Reshaping a helical minibinder against an SMI1/KNR4 family protein

The target is a bacterial SMI1/KNR4 family protein: MVNILHTFWEDSDEFVNPNPVTDEMIQIAEEKLGYKLPDSYIRLIKSQNGGTPVQNCFPTTVPTSWAEDHIYVAGFYGIGGEHGIDTEGIYMIEEFEYPSSCIYVGESPTAGHDAVLLDYSECGKQGEPRVIHVNVENYQDPIITFLADDFQTFLQGLLPYFHFDKN

The starting design is a 64-residue minibinder: MKEEIRELMEIVDRATKGVLDGVKEIWDKLSREERRELFEAAIEALKSLQRLFRKLRFMLRELE

Predicted starting complex, target first:
């Protein structure tokens, strides 16, 4: 049996909170954020509380701040610690003026210029958020790019960077 | 002290953008092997800049 979540993470300490995710931690995070977390996100962070995906790019049909046809994710935030959706993620939303009805879930190495977010603006606080990429380089006019209808679909669409390198 | 930290964060920001823009400018002129090597090196440089950015961000938060 192939466990996609078992082979999902690179062998790296980056973004990893060594405290394993518990149901109590999830409940506290949901209360703090004000949103119900997707089941697919919960399953992911229960396999490892944050980290770097082996397949780290996602295709786009329009150019982004990263590339003409994809975005890059250096790490997914877990819960708590230095790289938690409920810790640093809240700060990033507020301080770098990302859309407020979102959760900061994926980070690029762009000094805070862009990120992957869970967007609750159209589904409500208990709904299934879509996944978007947001570029805040121009804080007065953030650029939003749709990635997927839900987090499970987003995870299943991740590809290695060489998929996007033309022959 | 806050202002100096913000100034250094701006320098890191410009360096990050410089690496990204620089790689993009020459990308089409490279062979596939040259692209792979440049990409790997650029990602490592960007990750180093990101670690510095995160440290500065943490320092700024401690002053607030």
């Amino acid at each position: 049996m192939v466990n996609i979540l078992h082979t999902f993470w690179e062998d790296s300490d980056e973004f990893v909170n060594p405290n394993p995710v518990t149901d109590e931690m999830i409940q506290i995070a949901e209360e703090k954020l004000g949103y119900k977390l997707p089941d697919s996100y919960i399953r992911l962070i229960k396999s490892q509380n944050g980290g770097t995906p082996v397949q780290n790019c996602f295709p786009t049909t329009v150019p982004t701040s990263w590339a003409e046809d994809h975005i890059y994710v250096a790490g997914f935030y877990g819960i708590g610690g230095e790289h938690g959706i409920d810790t640093e993620g809240i700060y990033m939303i507020e301080e770098f003026e990302y859309p407020s009805s979102c959760i900061y879930v994926g980070e690029s190495p762009t000094a805070g210029h862009d990120a992957v977010l869970l967007d609750y603006s159209e589904c409500g606080k208990q709904g299934e958020p879509r996944v978007i990429h947001v570029n805040v380089e121009n804080y007065q006019d953030p650029i939003i790019t749709f990635l997927a209808d839900d987090f499970q679909t987003f995870l299943q669409g991740l590809l290695p960077y060489f998929h996007f390198d033309k022959n | 002290m806050k202002e100096e930290i913000r100034e250094l964060m701006e320098i890191v920001d410009r360096a990050t953008k410089g690496v990204l823009d620089g790689v993009k400018e020459i990308w089409d002129k490279l062979s596939r092997e040259e692209r792979r090597e440049l990409f790997e090196a650029a990602i490592e440089a960007l990750k180093s800049l990101q670690r510095l950015f995160r440290k500065l961000r943490f320092m700024l938060r401690e002053l607030e």

The site on the target combines aromatic residues (Trp66, Tyr72, Tyr91, Phe96 and Tyr161), a loop running from Ser108 to His113, and acidic residues such as Glu14, Glu88 and Glu107. The binder meets it with two helices, the second supplying most of the contacts. All structures and outcomes here are computed rather than measured, so read each effect on binding as a prediction. Every variant is built on the current lead, the best design so far.

The first replacement is Ile43 to Val, in the binder's second helix, where isoleucine rests against the target's Trp66 and Tyr72. This trim is predicted to weaken binding. Valine loses Trp66 and only grazes Tyr72, suggesting that it is too short in this setting. The starting design remains the current lead.

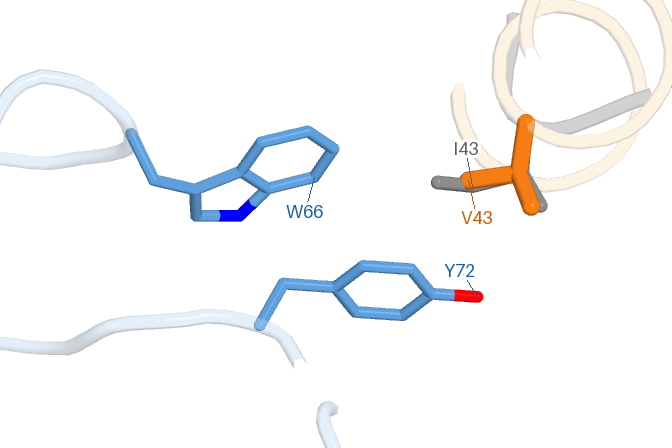
Ile43 to Val, with the old side chain in gray, the new one in orange, and the target's Trp66 and Tyr72 in blue. The close-ups each come from a single predicted structure, whose polar contacts are dashed; the text goes by what most predictions agree on, which may be fewer bonds.

The next variant combines Ile43 to Tyr, Leu46 to Ile and Arg61 to Met. On the target, Ile43 touches Trp66 and Tyr72, Leu46 touches Trp66 and Pro109, and Arg61 pairs with Glu88 while leaning on Tyr91. This sequence is predicted to bind far more loosely and is dropped. It has no reliable modelled placement, and no single replacement can be blamed.

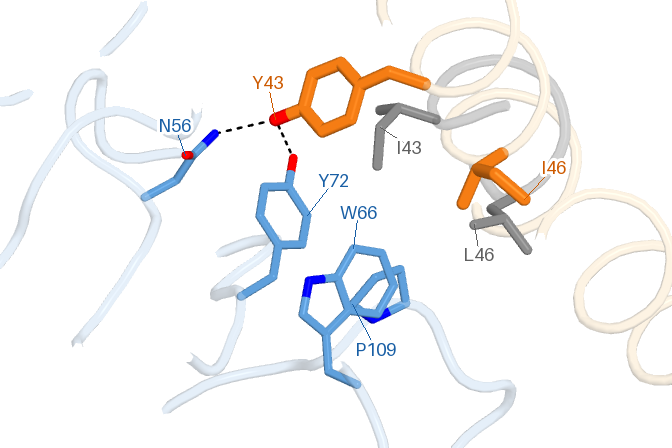
Ile43 to Tyr and Leu46 to Ile, near the target's Trp66, Tyr72 and Pro109.

Arg57 to Val changes a second-helix residue that forms a salt bridge with the target's Glu88 and lies against Tyr91 and Phe96. Compared with the current lead, it produces looser predicted binding. Valine keeps only Tyr91, and the binder shifts, bringing its Met1 onto the target while its Thr16 leaves the target's Thr110. A short, branched side chain may fit poorly here, and arginine stays.

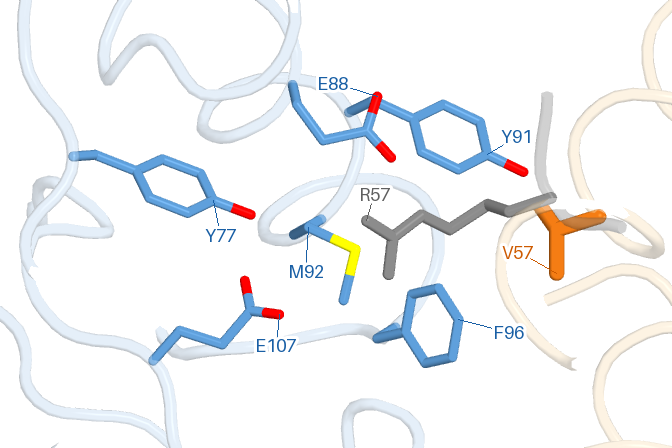
Arg57 to Val, among the target's Glu88, Tyr91 and Phe96.

Asp13 to Phe and Trp27 to Asn, in the first helix, come together with Lys47 to Arg in the second. Asp13 hydrogen-bonds to the target's His113, Trp27 brushes its Asp165, and Lys47 pairs with its Glu14. For this variant, predicted affinity falls. Phe13 nestles against the target's Phe96, Gly112 and His113, Arg47 hydrogen-bonds to its Tyr72, and Asn27 makes no lasting contact. The binder's Arg35 and position 47 lose their salt bridges, and its Gln50 changes hydrogen-bond partners, perhaps outweighing the new packing. None of these replacements is kept.

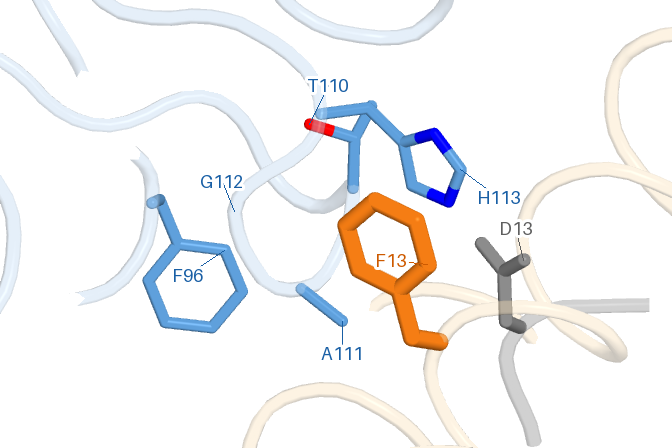
Asp13 to Phe, beside the target's Phe96, Gly112 and His113.

Arg57 to Tyr puts a ring where arginine meets the target's Glu88, Tyr91 and Phe96. This aromatic replacement is predicted to weaken binding greatly. No dependable bound structure emerges, so a poor fit for the rigid ring is only a guess.

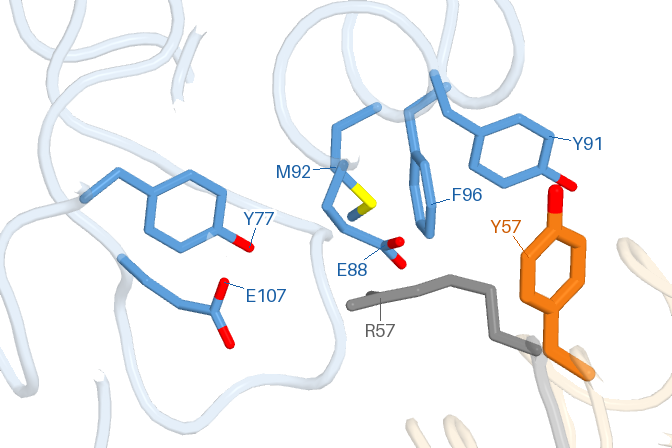
Arg57 to Tyr, with the target's Glu88, Tyr91 and Phe96.

Thr16 to Val exchanges a hydroxyl for a methyl where the first helix touches the target's Thr110. The resulting sequence is expected to bind much more loosely and is set aside. Its placement is uncertain, leaving no contacts to explain so large an effect.

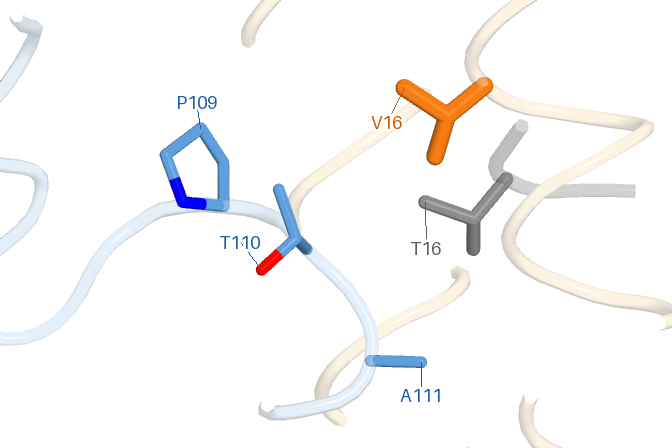
Thr16 to Val, by the target's Pro109, Thr110 and Ala111.

Arg57 to Glu reverses the charge of the residue paired with the target's Glu88. Against the current lead, it produces about equivalent predicted binding, and arginine is retained. Glutamate still touches the target's Tyr91, despite sitting near the like charge of Glu88. Given the valine and tyrosine results, a flexible side chain may matter more here than a positive charge.

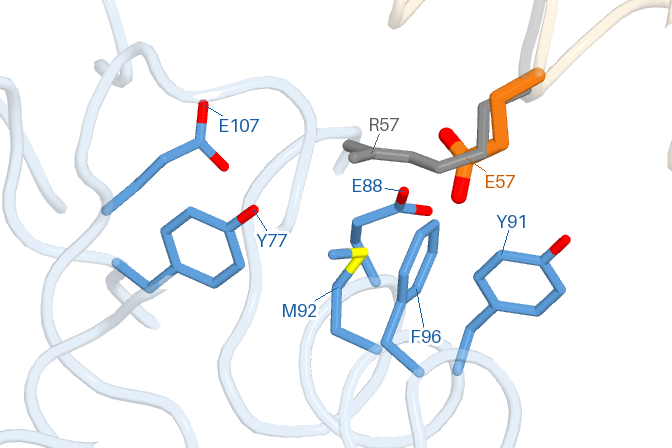
Arg57 to Glu, near the target's Glu88, Tyr91 and Met92.

Leu46 to Tyr enlarges the second-helix residue lying against the target's Trp66 and Pro109. For this variant, computed affinity falls sharply. The binder finds no convincing position, possibly because the space suits leucine but cannot hold a ring.

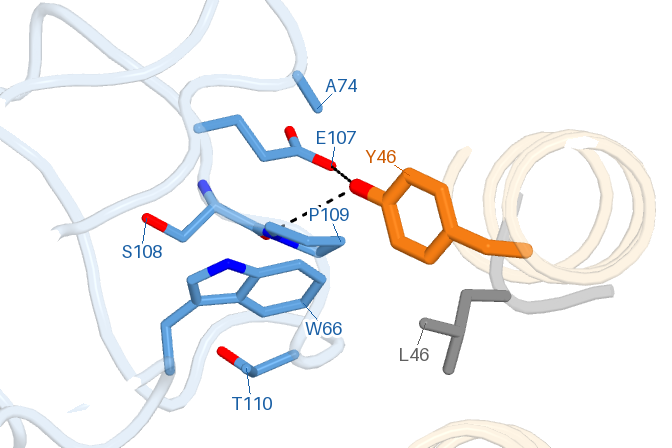
Leu46 to Tyr, with the target's Trp66, Glu107 and Pro109.

Arg36 to Phe, Phe39 to Gly and Arg61 to Phe all alter the second helix. Arg36 skims the target's Tyr161, Phe39 lies against its Tyr72 and Tyr161, and Arg61 contacts its Glu88 and Tyr91. Together they are predicted to weaken binding severely, and the modelled complex is unreliable. Glycine removes aromatic packing and tends to destabilize helices, making it a plausible cause, though its effect is not isolated.

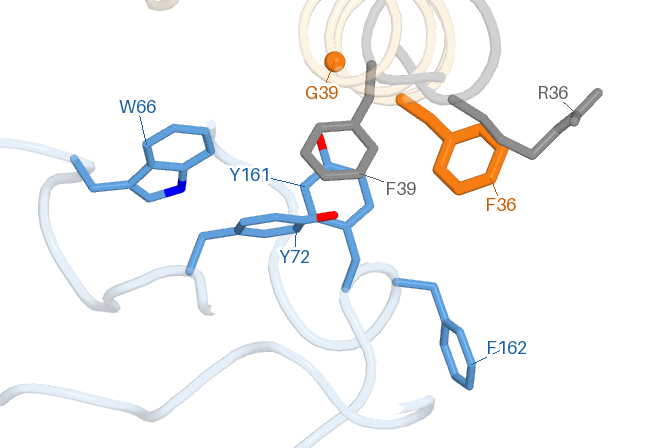
Phe39 to Gly and Arg36 to Phe, near the target's Trp66, Tyr72 and Tyr161.

Leu46 to Ile, now alone, moves the branch point of the side chain touching the target's Trp66 and Pro109. This sequence is predicted to bind more loosely. Isoleucine keeps those partners and salt bridges appear elsewhere, but the binder's Gln50 loses hydrogen bonds to the target's Glu107 and Thr110, and the binder's Thr16 also leaves Thr110. The altered shape may disturb how the helices sit on the loop.

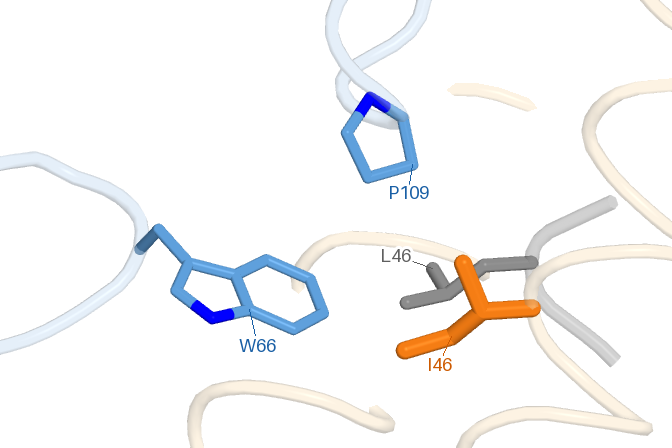
Leu46 to Ile, against the target's Trp66 and Pro109.

Leu46 to Gln brings a polar amide to the same contact with the target's Trp66 and Pro109. Relative to the current lead, it produces looser predicted binding, with no trustworthy placement. These nonpolar rings probably favor a hydrocarbon partner. Leucine stays.

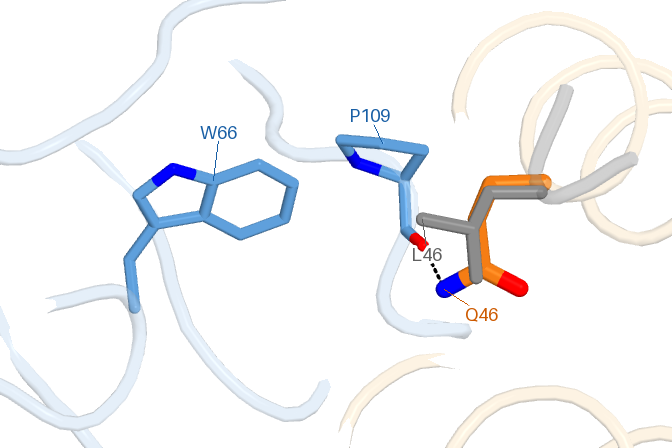
Leu46 to Gln, beside the target's Trp66 and Pro109.

Lys47 to Phe replaces a salt-bridge partner of the target's Glu14. For this variant, modelled affinity falls. The ring reaches the target's Phe15 and Ala74, but the bridge is gone, as is the bond from the binder's Gln50 to the target's Thr110 backbone. The added packing apparently does not compensate.

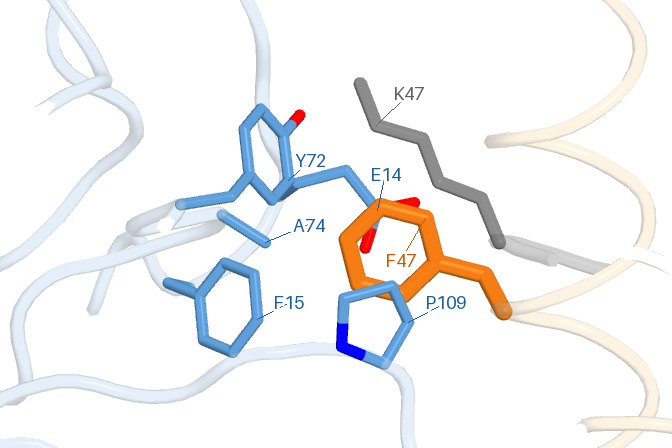
Lys47 to Phe, among the target's Glu14, Phe15 and Ala74.

Phe53 to Tyr adds a hydroxyl to a second-helix ring seated on the target's Phe96, Ala111 and Gly112. This addition is predicted to weaken binding. Tyrosine keeps Phe96 and Ala111 but loses Gly112, and the hydroxyl may be awkward to accommodate so near the loop. The starting design is still the current lead.

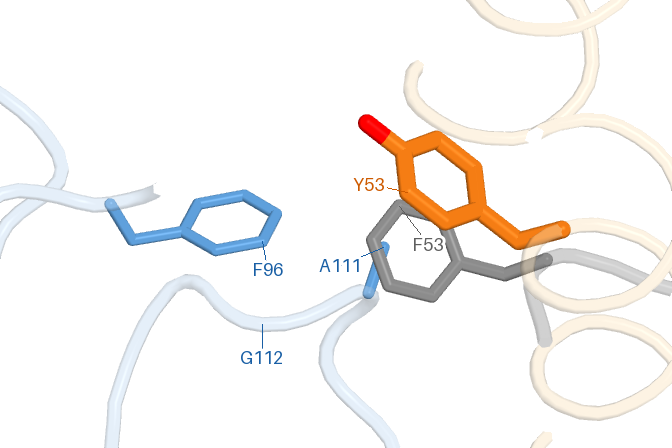
Phe53 to Tyr, with the target's Phe96, Ala111 and Gly112.

Gln50 to Asn shortens a second-helix residue that touches the target's Pro109 and hydrogen-bonds to Glu107 and the backbone of Thr110 and Ala111. The sequence containing it is predicted to bind more tightly and becomes the current lead. Asparagine keeps all but the Thr110 bond. The binder's Arg54 gains the target's Glu14 and Phe15, while Arg36 takes over from Arg35 in pairing with the target's Asp165. The shorter amide may let the helix settle more comfortably.

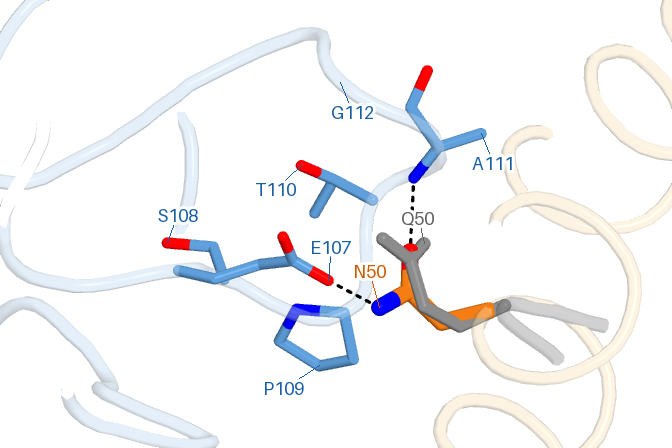
Gln50 to Asn, along the target's Glu107 to Gly112 stretch.

Arg54 to Met, a helical turn further on, replaces a residue that pairs with the target's Glu14 and Glu107 and touches Phe15 and His83. Compared with the current lead, it produces tighter predicted binding and is carried forward alongside Asn50. Methionine gives up the salt bridges and meets the target's Met92. Nonpolar packing may be worth more here than charge pairs, which carry a cost for shedding water.

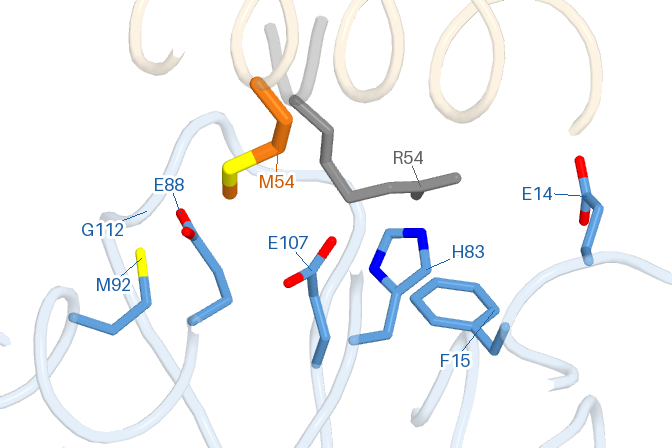
Arg54 to Met, near the target's Glu14, His83, Met92 and Glu107.

Another variant combines Thr16 to Val, Phe39 to Tyr and Ile43 to Val. Thr16 touches the target's Thr110, Phe39 its Tyr72 and Tyr161, and Ile43 its Trp66 and Tyr72. Predicted affinity rises, and all three replacements join the current lead. Tyr39 hydrogen-bonds to the target's Trp66 and His70 while keeping Tyr161. Val16 touches the target's Thr110 and Ala111, and Val43 now reaches both Trp66 and Tyr72. Each valine fares worse alone in the starting design, so context appears to matter. The tyrosine's bonds may help, but so may the earlier replacements, and no variant separates these effects.

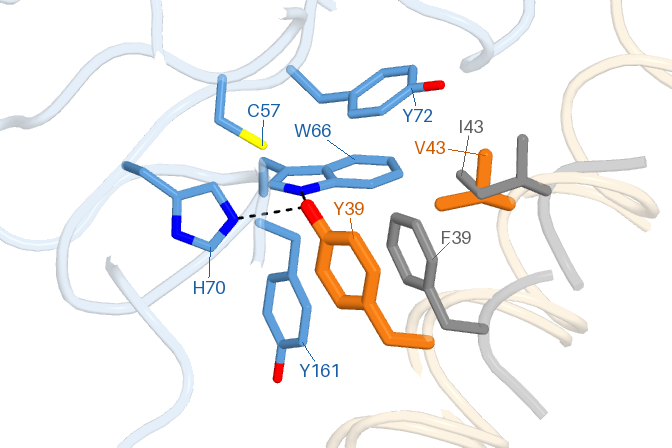
Phe39 to Tyr and Ile43 to Val, with the target's Trp66, His70, Tyr72 and Tyr161.

Arg51 to Lys changes a second-helix residue paired with the target's Glu14. This conservative swap is predicted to leave binding about as it is. Lysine keeps the salt bridge, suggesting that either positive group serves, and arginine stays.

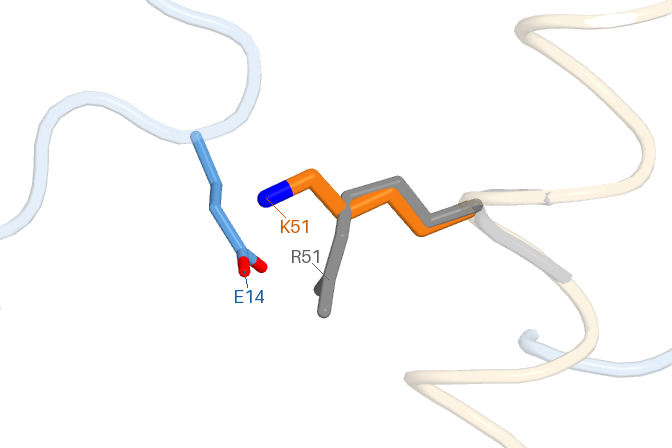
Arg51 to Lys, beside the target's Glu14.

The best design overall carries Val16, Tyr39, Val43, Asn50 and Met54. Its interface is modelled with confidence, and its predicted binding is far better than that of the starting design.

Its sequence is: MKEEIRELMEIVDRAVKGVLDGVKEIWDKLSREERRELYEAAVEALKSLNRLFMKLRFMLRELE

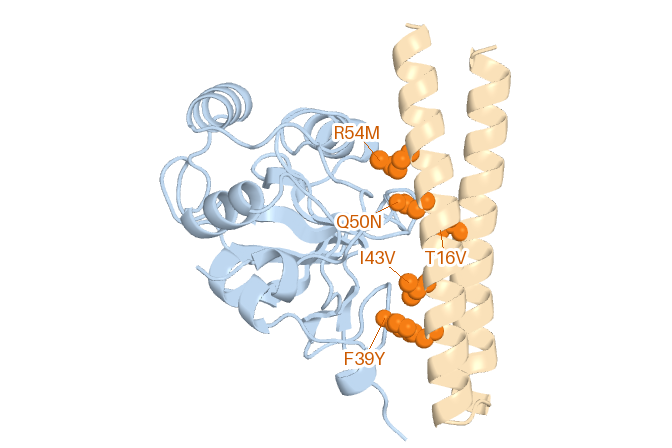
The final complex, with the target in pale blue, the binder in pale orange and the side chains changed from the start as orange spheres.

The predictions favor a binder that fits closely around the target's Trp66 and its Ser108 to His113 loop. On the binder, that means leucine at 46, a short amide at 50, phenylalanine at 53 and a flexible nonpolar methionine at 54. Tyrosine at 39, hydrogen-bonding into the target's aromatic patch, is favored as a set with valines at 16 and 43. Around this core, the binder's Lys17, Arg36, Arg51, Arg57 and Arg61 meet acidic target residues, although lysine serves about as well at 51, and glutamate at 57.

The predictions disfavor tyrosine, isoleucine or glutamine at binder position 46, phenylalanine at 47, tyrosine at 53, and valine or tyrosine at 57. They also caution against adding either valine at 16 or 43 alone to the starting design, since what suits those positions seems to depend on the rest of the interface.